Designing an antibody Fv against a Streptomyces STAS domain protein

An arginine near the end of a helix marks this site, placing a positive charge beside a patch of leucines and a phenylalanine. The target is a STAS domain-containing protein from Streptomyces, and the binder is an antibody Fv. Every complex here is modelled and every outcome predicted from those models, not measured.

Target: MGVQVEHHVEVRPDEDGVRVIVCVGEFDQDTLEPLRTSGARAASDPDVRRIVLDVSQVAFADSSMLNEMLFLLRTGRLVLAGPLPPQLSRLLDLTQARDLFPIADSVEAASSL

Starting design: VH: QVQLVQSGAEVKKPGSSVKVSCKASGGRISHGPVSWVRQAPGQGLEWMGWINPGFDKTNYAQKFQGRVIITADESSNTAYMELNSLKSEDTAVYYCAKPDPTAEFDGDEPTYHEGEIWGQGTMVTVSS VL: DIVLTQTPLSLPVSLGDQASISCRSSQSLGPFSPLYEFHWYLQKPGQSPKLLIYKVSNRASGVPDRFSGSGSGTDFTLKISRVEAEDLGVYFCSQVVVISSQTFGAGTKLELK

Structure prediction before any mutation:
């Protein structure tokens, strides 16, 4: 029996108004709910000045995941922390969305960007 | 919640400039973008541009390139739109707007709603 | 550049009528167009515009369920199942290019016969 933990999405304690949301594993319509909830909470929190979405451990993303990333982008506070996994990188290229996202090579770099 | 209060009406001569202010309360002007939209009397809405103060980034509609300057001042919690070289066709109500997302709780689970908050508008009249 | 064409420009109704407003985009959004979002706004007399429907079919907070949006590609529709007095005003369609720009239609005035 493999372990599939509810820590699929991890939200770190805020530091200096930066909310870090860590994504691990596969993200599609069936697995997206924890990210949707964490994203909504961050987006509606007036004390959050920067949302860092750590996508470096995303194994798979589909159009529903991309829509959530675009929702966060529209807040004007989103930075992706990479490096971008190959499959996510291809999805952003296919949809012509790559250049819309601020992207940093690490959570530390994304937090200070 | 976030509210946006704009400066009062102005009457200007052609060739002059106007600077409209948009002060935020209940939130920070720098948390997310500020958009500017105008509406000439009896006409529709026209997007002018926006600023994202968190990334020091602006984007202007092509029509206003070179005439509009959008800025934000964190210390006064205020955004500004300056329009230069005014013409009579610039007579309009000028609005600022920001995203205003909300969460509704059903128990411990939030339901997210997209939203926008708009300022009350500033009438700028350009006449000779 | 995207042009949004609304029809009709004026829509006289009696209270209780169904109402339907169309908006056509000069540029197809395509089946995979997460970079383009489509919204409806209501501006009541003497007021600022307010977001009514976002992302084609989602009602903004506080918007009654008698409002519905639909559409894809170039053609979008706003419907009101039963017009009430508070629904009178000017309806604008809008297309947003994510984190880039916004375009508005010319507006449709919903008014009493």
């Amino acid at each position: 029996m493999g372990v599939q933990v509810e820590h699929h999405v991890e939200v770190r304690p805020d530091e200096d108004g930066v909310r870090v949301i860590v994504c691990v594993g596969e993200f599609d319509q069936d697995t997206l709910e924890p990210l949707r909830t964490s994203g909504a909470r961050a987006a509606s929190d007036p004390d959050v000045r920067r949302i860092v979405l750590d996508v470096s451990q995303v194994a798979f993303a589909d159009s529903s995941m991309l829509n959530e990333m675009l929702f966060l982008l529209r807040t004007g506070r989103l930075v992706l922390a990479g490096p971008l996994p190959p499959q996510l990188s291809r999805l952003l290229d296919l949809t012509q969305a790559r250049d819309l996202f601020p992207i940093a090579d690490s959570v530390e770099a994304a937090s200070s960007l | 919640q976030v509210q946006l209060v704009q400066s009062g009406a102005e009457v200007k001569k052609p060739g002059s400039s106007v600077k409209v202010s948009c002060k935020a309360s209940g939130g920070r002007i720098s948390h997310g973008p500020v958009s500017w939209v105008r509406q000439a009397p009896g006409q529709g809405l026209e997007w002018m541009g926006w600023i994202n103060p968190g990334f020091d980034k602006t984007n202007y509609a092509q029509k206003f390139q070179g005439r509009v300057i959008i800025t934000a001042d964190e210390s006064s919690n205020t955004a500004y739109m300056e329009l230069n070289s005014l013409k009579s066709e610039d007579t309009a109500v000028y609005y600022c707007a920001k995203p205003d997302p909300t969460a509704e709780f059903d128990g411990d689970e939030p339901t997210y709603h997209e939203g926008e908050i708009w300022g009350q508008g500033t009438m700028v009249t350009v006449s000779s | 550049d995207i042009v949004l064409t609304q029809t009709p420009l004026s829509l006289p109704v009696s209270l209780g009528d169904q109402a339907s407003i169309s908006c056509r985009s000069s540029q197809s959004l395509g089946p995979f167009s997460p970079l383009y979002e489509f919204h409806w706004y209501l501006q009541k007399p003497g007021q600022s515009p307010k977001l009514l429907i976002y992302k084609v079919s989602n009602r903004a907070s506080g918007v009654p369920d008698r409002f519905s949006g639909s559409g894809s590609g170039t053609d979008f529709t706003l419907k009101i199942s039963r017009v009430e007095a508070e629904d009178l005003g000017v309806y604008f369609c809008s297309q947003v290019v994510v984190i880039s720009s916004q375009t508005f239609g010319a507006g449709t005035k919903l008014e009493l016969k």

Numbering is sequential along each chain. Binder residues carry VH or VL, and all others belong to the target. At the start, that arginine, Arg74, forms a salt bridge with VL Glu37. VH Asn52 and VH Phe55 lie against the Gly76 loop, VH Tyr112 covers Ala40 and Phe71, and VL Leu35 and VL Ile99 meet Leu100. Each mutant is made from the running best, initially the starting design, and compared with it.

1. What happens with proline in place of VH Asn52 and phenylalanine in place of VH Tyr112? Prediction: the mutant ranks far lower. The proline, in CDR-H2, gives up Gly76 to VH Pro53, and nearby VH Phe55 loses Arg50, Arg77 and Val79. In CDR-H3, the new phenylalanine keeps Phe71 but loses Ala40. A rigid proline may distort CDR-H2, although this pair does not separate the edits.

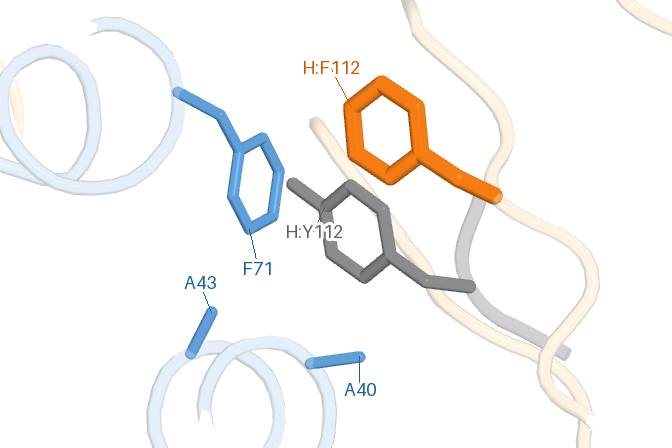
Phenylalanine in place of VH Tyr112, with the old side chain gray, the new one orange, and target Ala40, Ala43 and Phe71 blue. In every panel, a dashed line is a polar contact in that particular model; only those that persist from model to model count as bonds in the text.

2. How does the design fare with alanine in place of VH Gly32 and isoleucine in place of VH Asn52? Prediction: computed binding goes down. The pose shifts, and the isoleucine meets Leu100 instead of Gly76, while the CDR-H1 alanine only grazes the target. VH Lys57 gains a salt bridge to Asp99, but VH Phe55 again loses Arg50, Arg77 and Val79, which may outweigh it.

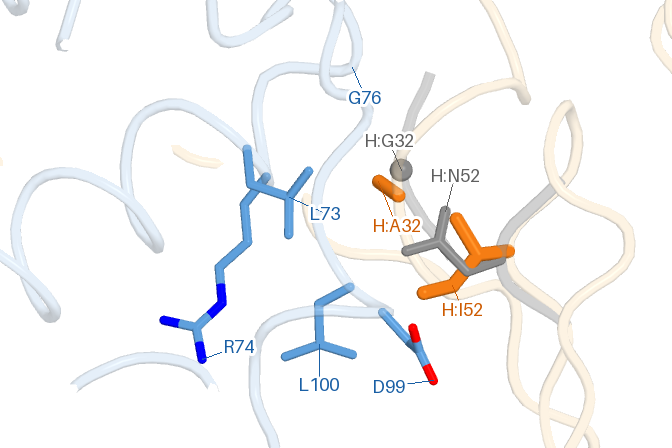
Alanine in place of VH Gly32 and isoleucine in place of VH Asn52 near Arg74, Gly76 and Leu100, with the old binder overlaid on the new pose.

3. What does isoleucine in place of VH Tyr112 do? Prediction: the rank is about the same. Isoleucine covers Ala40 and Phe71 as tyrosine does, suggesting that this nonpolar patch needs neither the ring nor its hydroxyl.

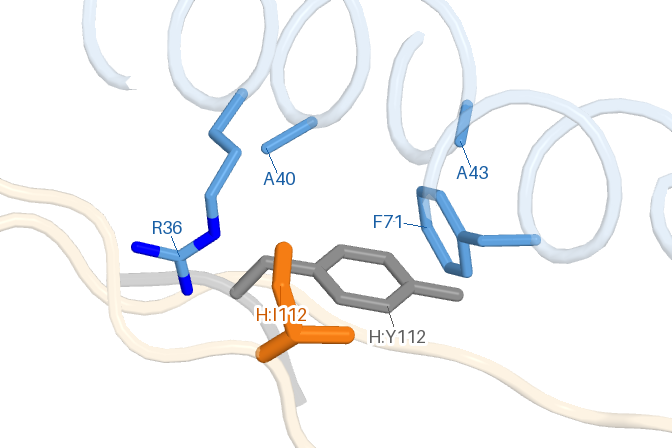
Isoleucine in place of VH Tyr112, beside Arg36, Ala40 and Phe71.

4. What follows from valine in place of VL Phe32? Prediction: computed binding hardly changes. This CDR-L1 position only brushes Thr95 before, and Thr95 and Gln96 after, so the ring probably contributes little. Elsewhere, VH His31 gains Asp47, while VL Pro34 loses Leu66 and VL Ile99 loses Leu100.

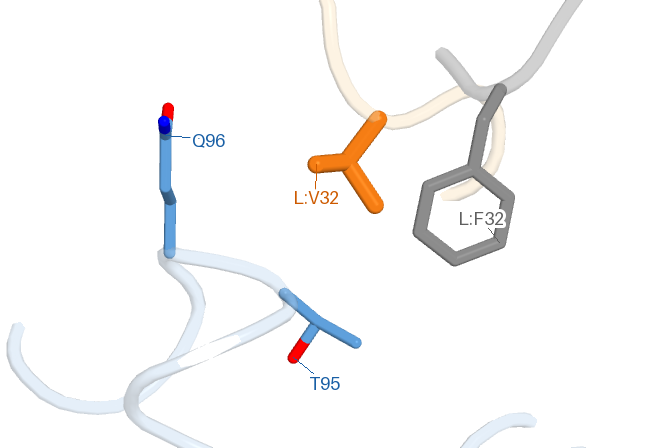
Valine in place of VL Phe32 near Thr95 and Gln96, with the old binder overlaid on the new pose.

5. What about glutamate in place of VH Asp108? Prediction: the mutant ranks about level. The edit lengthens a CDR-H3 side chain while keeping its charge, and neither version makes a lasting contact with the target.

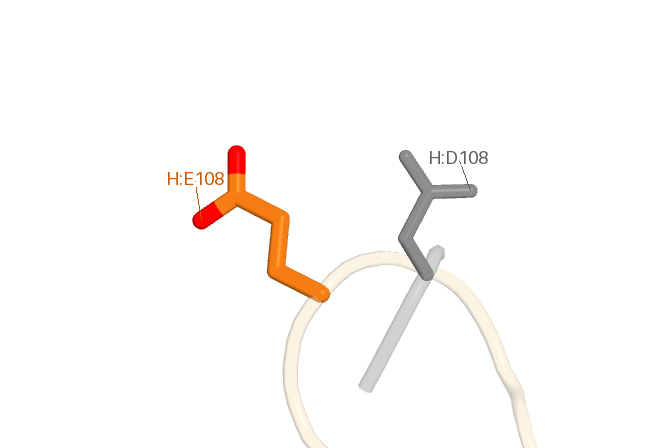
Glutamate in place of VH Asp108, with the old binder overlaid and no target residue close enough to draw.

6. How do histidine in place of VH Tyr112 and phenylalanine in place of VL Leu35 fare? Prediction: computed binding stays much the same. Histidine keeps Ala40 and Phe71, rests against Arg36 and hydrogen-bonds to its backbone. The CDR-L1 phenylalanine keeps leucine's contacts with Gln96, Ala97 and Leu100. VL Pro34 loses Leu66 and VL Ile99 loses Leu100, perhaps offsetting the new bond.

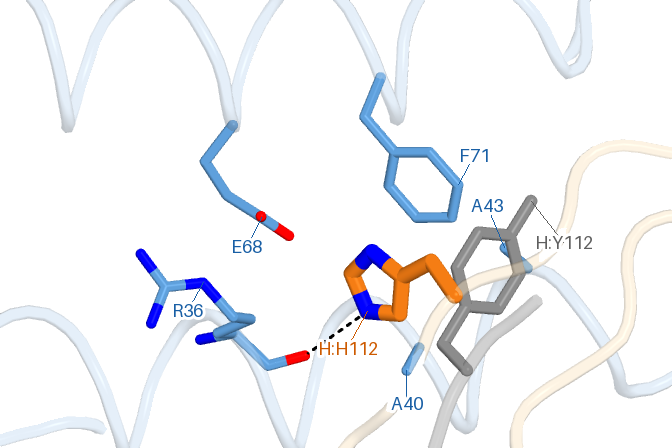
Histidine in place of VH Tyr112, beside Arg36, Ala40 and Phe71.

7. What happens with phenylalanine in place of VL Leu35 and arginine in place of VL Glu37? Prediction: the mutant is expected to be a weaker binder. The salt bridge to Arg74 disappears, and the new arginine merely skims Asn67 and Leu70. The phenylalanine trades Gln96 for Thr95. Since mutant 6 tolerates that ring, the likelier cause is the charge reversal, which deprives Arg74 of an acidic partner.

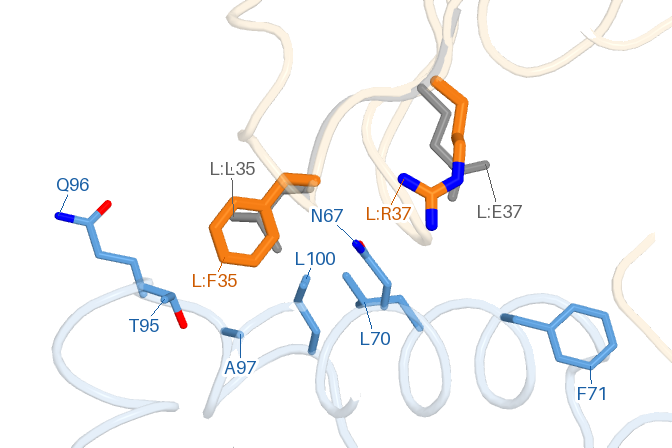
Phenylalanine in place of VL Leu35 and arginine in place of VL Glu37, with Asn67, Leu70, Thr95, Ala97 and Leu100.

8. What does asparagine in place of VL Phe32 do? Prediction: the rank barely moves. The faint touch on Thr95 goes, and neighbouring CDR-L1 residues lose Leu66, Thr95 and Gln96. As with valine, the position seems too peripheral for its chemistry to matter much.

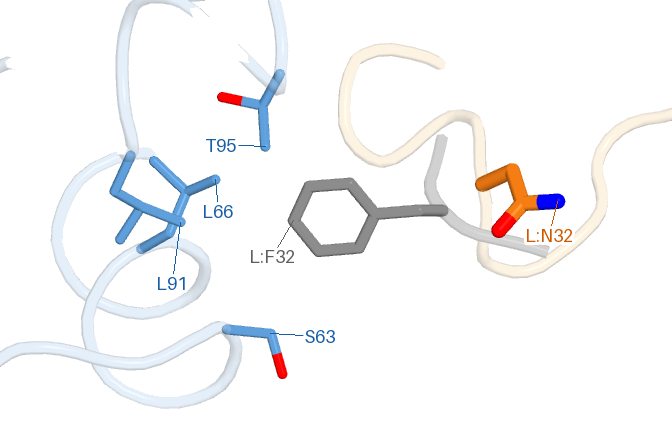
Asparagine in place of VL Phe32, with Ser63, Leu66, Leu91 and Thr95.

9. What follows from lysine in place of VH Asp108? Prediction: computed binding is essentially unchanged. Lysine, like aspartate, finds no stable partner on the target. Unlike the reversal in mutant 7, this one breaks no salt bridge across the interface, which may explain the tolerance.

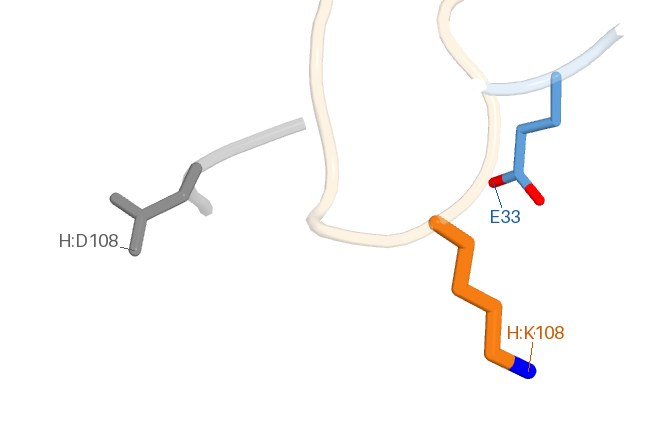
Lysine in place of VH Asp108 with Glu33, the old binder overlaid on the new pose.

10. How does arginine in place of VL Val97 fare? Prediction: the mutant ranks higher and becomes the running best. Valine, in CDR-L3, has no lasting target contact, while the longer arginine just reaches Gln96 and Leu100. VH Pro110 gains Ala40, and CDR-L1 loses contacts with Leu66, Thr95 and Gln96. These changes do not clearly explain the predicted gain.

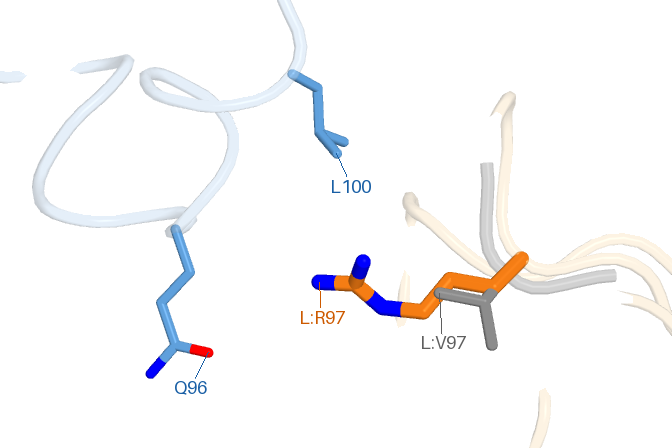
Arginine in place of VL Val97, near Gln96 and Leu100.

11. What about valine in place of VH Pro110? Prediction: computed binding goes up, and the edit is carried forward. Proline rests on Thr37 and Ala40. Valine keeps both, adds Arg36, and hydrogen-bonds through its backbone to Glu33 and Arg36. Proline has no backbone NH and restricts the chain, so replacing it plausibly lets CDR-H3 settle against this helix. Elsewhere, VH Gly32 gains a backbone-to-backbone hydrogen bond with Thr75, while VH His31 and VH Asn52 lose hydrogen bonds to Pro46 and Gly76, respectively.

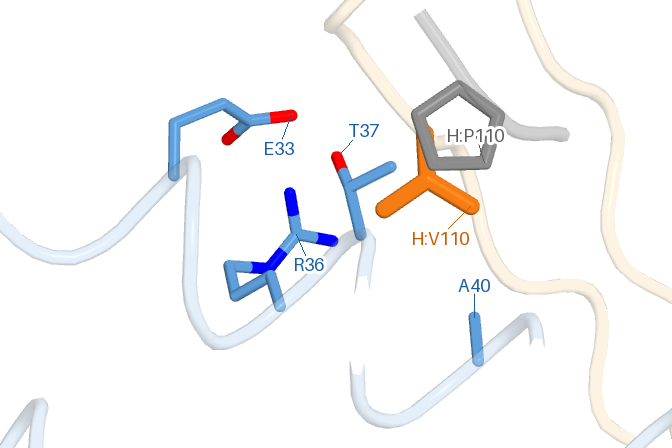
Valine in place of VH Pro110, beside Glu33, Arg36, Thr37 and Ala40.

12. What does leucine in place of VL Pro34 do? Prediction: the mutant ranks alongside the running best. Leucine keeps Leu66 and extends to Ser63, but a nonpolar side chain probably gains little from meeting a small polar one.

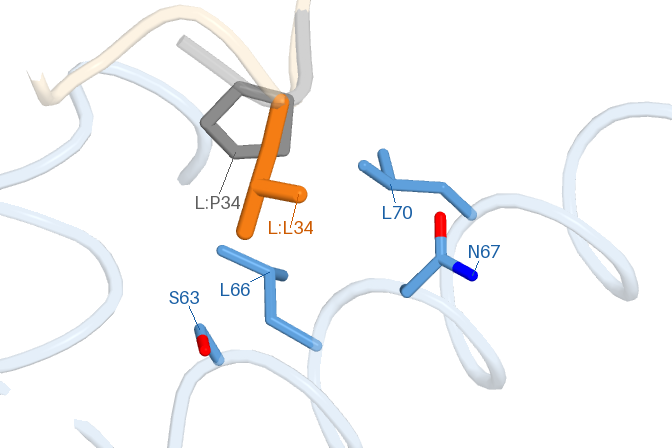
Leucine in place of VL Pro34, with Ser63, Leu66, Asn67 and Leu70.

13. What happens with serine in place of VH Gly54 and methionine in place of VL Ile99? Prediction: the mutant is expected to be a stronger binder, and both edits join the running best. Glycine's backbone hydrogen bond to Arg50 gives way to one from serine to the backbone of Gly76. In CDR-L3, the longer, flexible methionine keeps Leu73 and adds Arg74. VH Asn52 regains its bond to Gly76, and VH His31 forms one with Arg77. Either edit, or both, could be responsible.

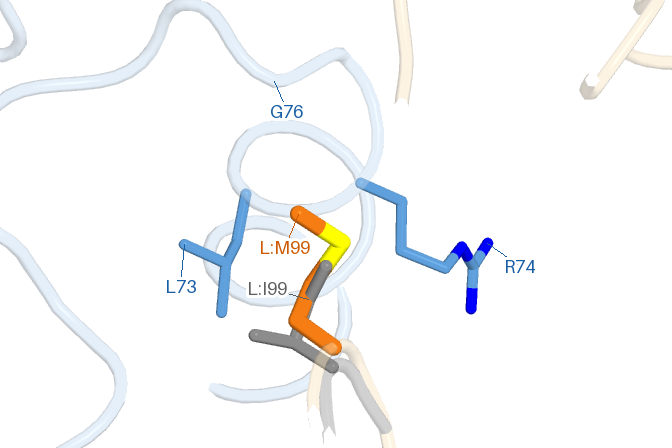
Methionine in place of VL Ile99, beside Leu73, Arg74 and Gly76.

14. What follows from serine in place of VH Glu109? Prediction: computed binding holds about steady. The starting design puts this glutamate near the like-charged Glu33, but in the running best it only grazes Glu33 and Thr37, as does serine. There may be little repulsion to relieve.

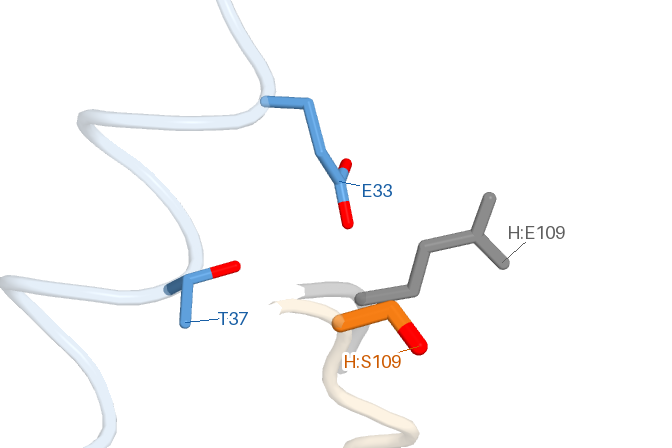
Serine in place of VH Glu109, near Glu33 and Thr37.

15. How does arginine in place of VH Asn52 fare? Prediction: the edit is predicted to weaken binding. Arginine still touches Gly76 but loses the hydrogen bond to its backbone. A short amide seems to fit this loop, a reading consistent with the proline and isoleucine mutants, though those carry other edits too.

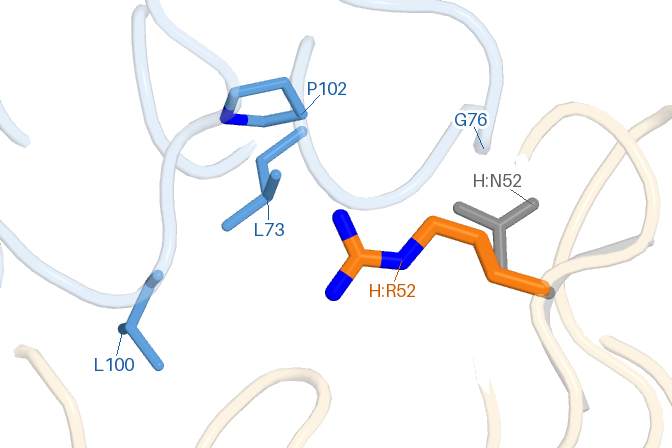
Arginine in place of VH Asn52, with Leu73, Gly76, Leu100 and Pro102.

16. What about threonine in place of VH Gly107? Prediction: the rank is much the same. Both residues make only glancing contact with Arg41, so the added CDR-H3 side chain appears to find little to hold.

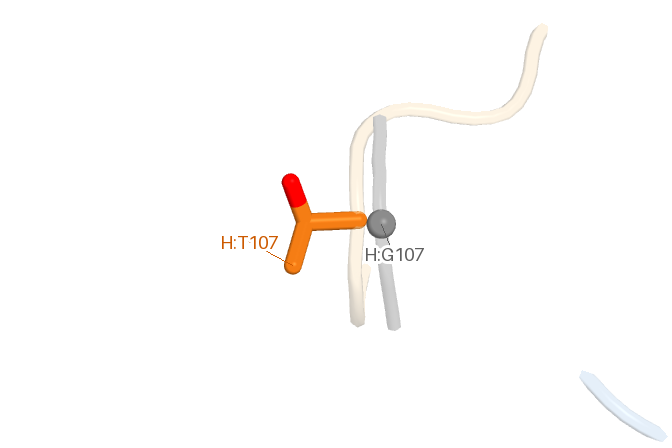
Threonine in place of VH Gly107, with no target residue close enough to draw.

The overall best is mutant 13, which ranks far higher than the start and has a confidently predicted interface. It carries serine in place of VH Gly54, valine in place of VH Pro110, arginine in place of VL Val97 and methionine in place of VL Ile99.

Final design: VH: QVQLVQSGAEVKKPGSSVKVSCKASGGRISHGPVSWVRQAPGQGLEWMGWINPSFDKTNYAQKFQGRVIITADESSNTAYMELNSLKSEDTAVYYCAKPDPTAEFDGDEVTYHEGEIWGQGTMVTVSS VL: DIVLTQTPLSLPVSLGDQASISCRSSQSLGPFSPLYEFHWYLQKPGQSPKLLIYKVSNRASGVPDRFSGSGSGTDFTLKISRVEAEDLGVYFCSQVRVMSSQTFGAGTKLELK

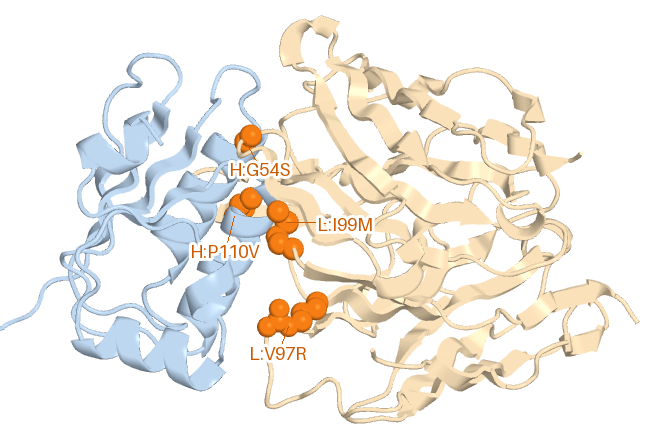
The whole final complex, with the target pale blue, the binder pale orange and the side chains that differ from the start as orange spheres.

Against this target, the predictions favor acidic partners for Arg74, supplied by VL Glu37 and VH Glu114, with nonpolar VL Val98 and VL Met99 alongside. At the Gly76 loop they favor short polar side chains that bond to backbone, as VH Asn52 and VH Ser54 do, flanked by the rings of VH His31 and VH Phe55. Along the Glu33 to Arg41 helix they favor a compact nonpolar residue with a free backbone NH, VH Val110, joined by VH Phe105. Arginine is preferred to valine at VL position 97, for unclear reasons.

The models accept several bulky side chains at VH position 112 against Phe71, and leucine or apparently phenylalanine at VL position 35 against Leu100. They are largely indifferent to the edits tried at VL positions 32 and 34 and VH positions 107 to 109. They disfavor replacing VH Asn52 and, on the less direct evidence of paired edits, pulling VH Phe55 away from Arg50, Arg77 and Val79 or putting a positive charge at VL position 37.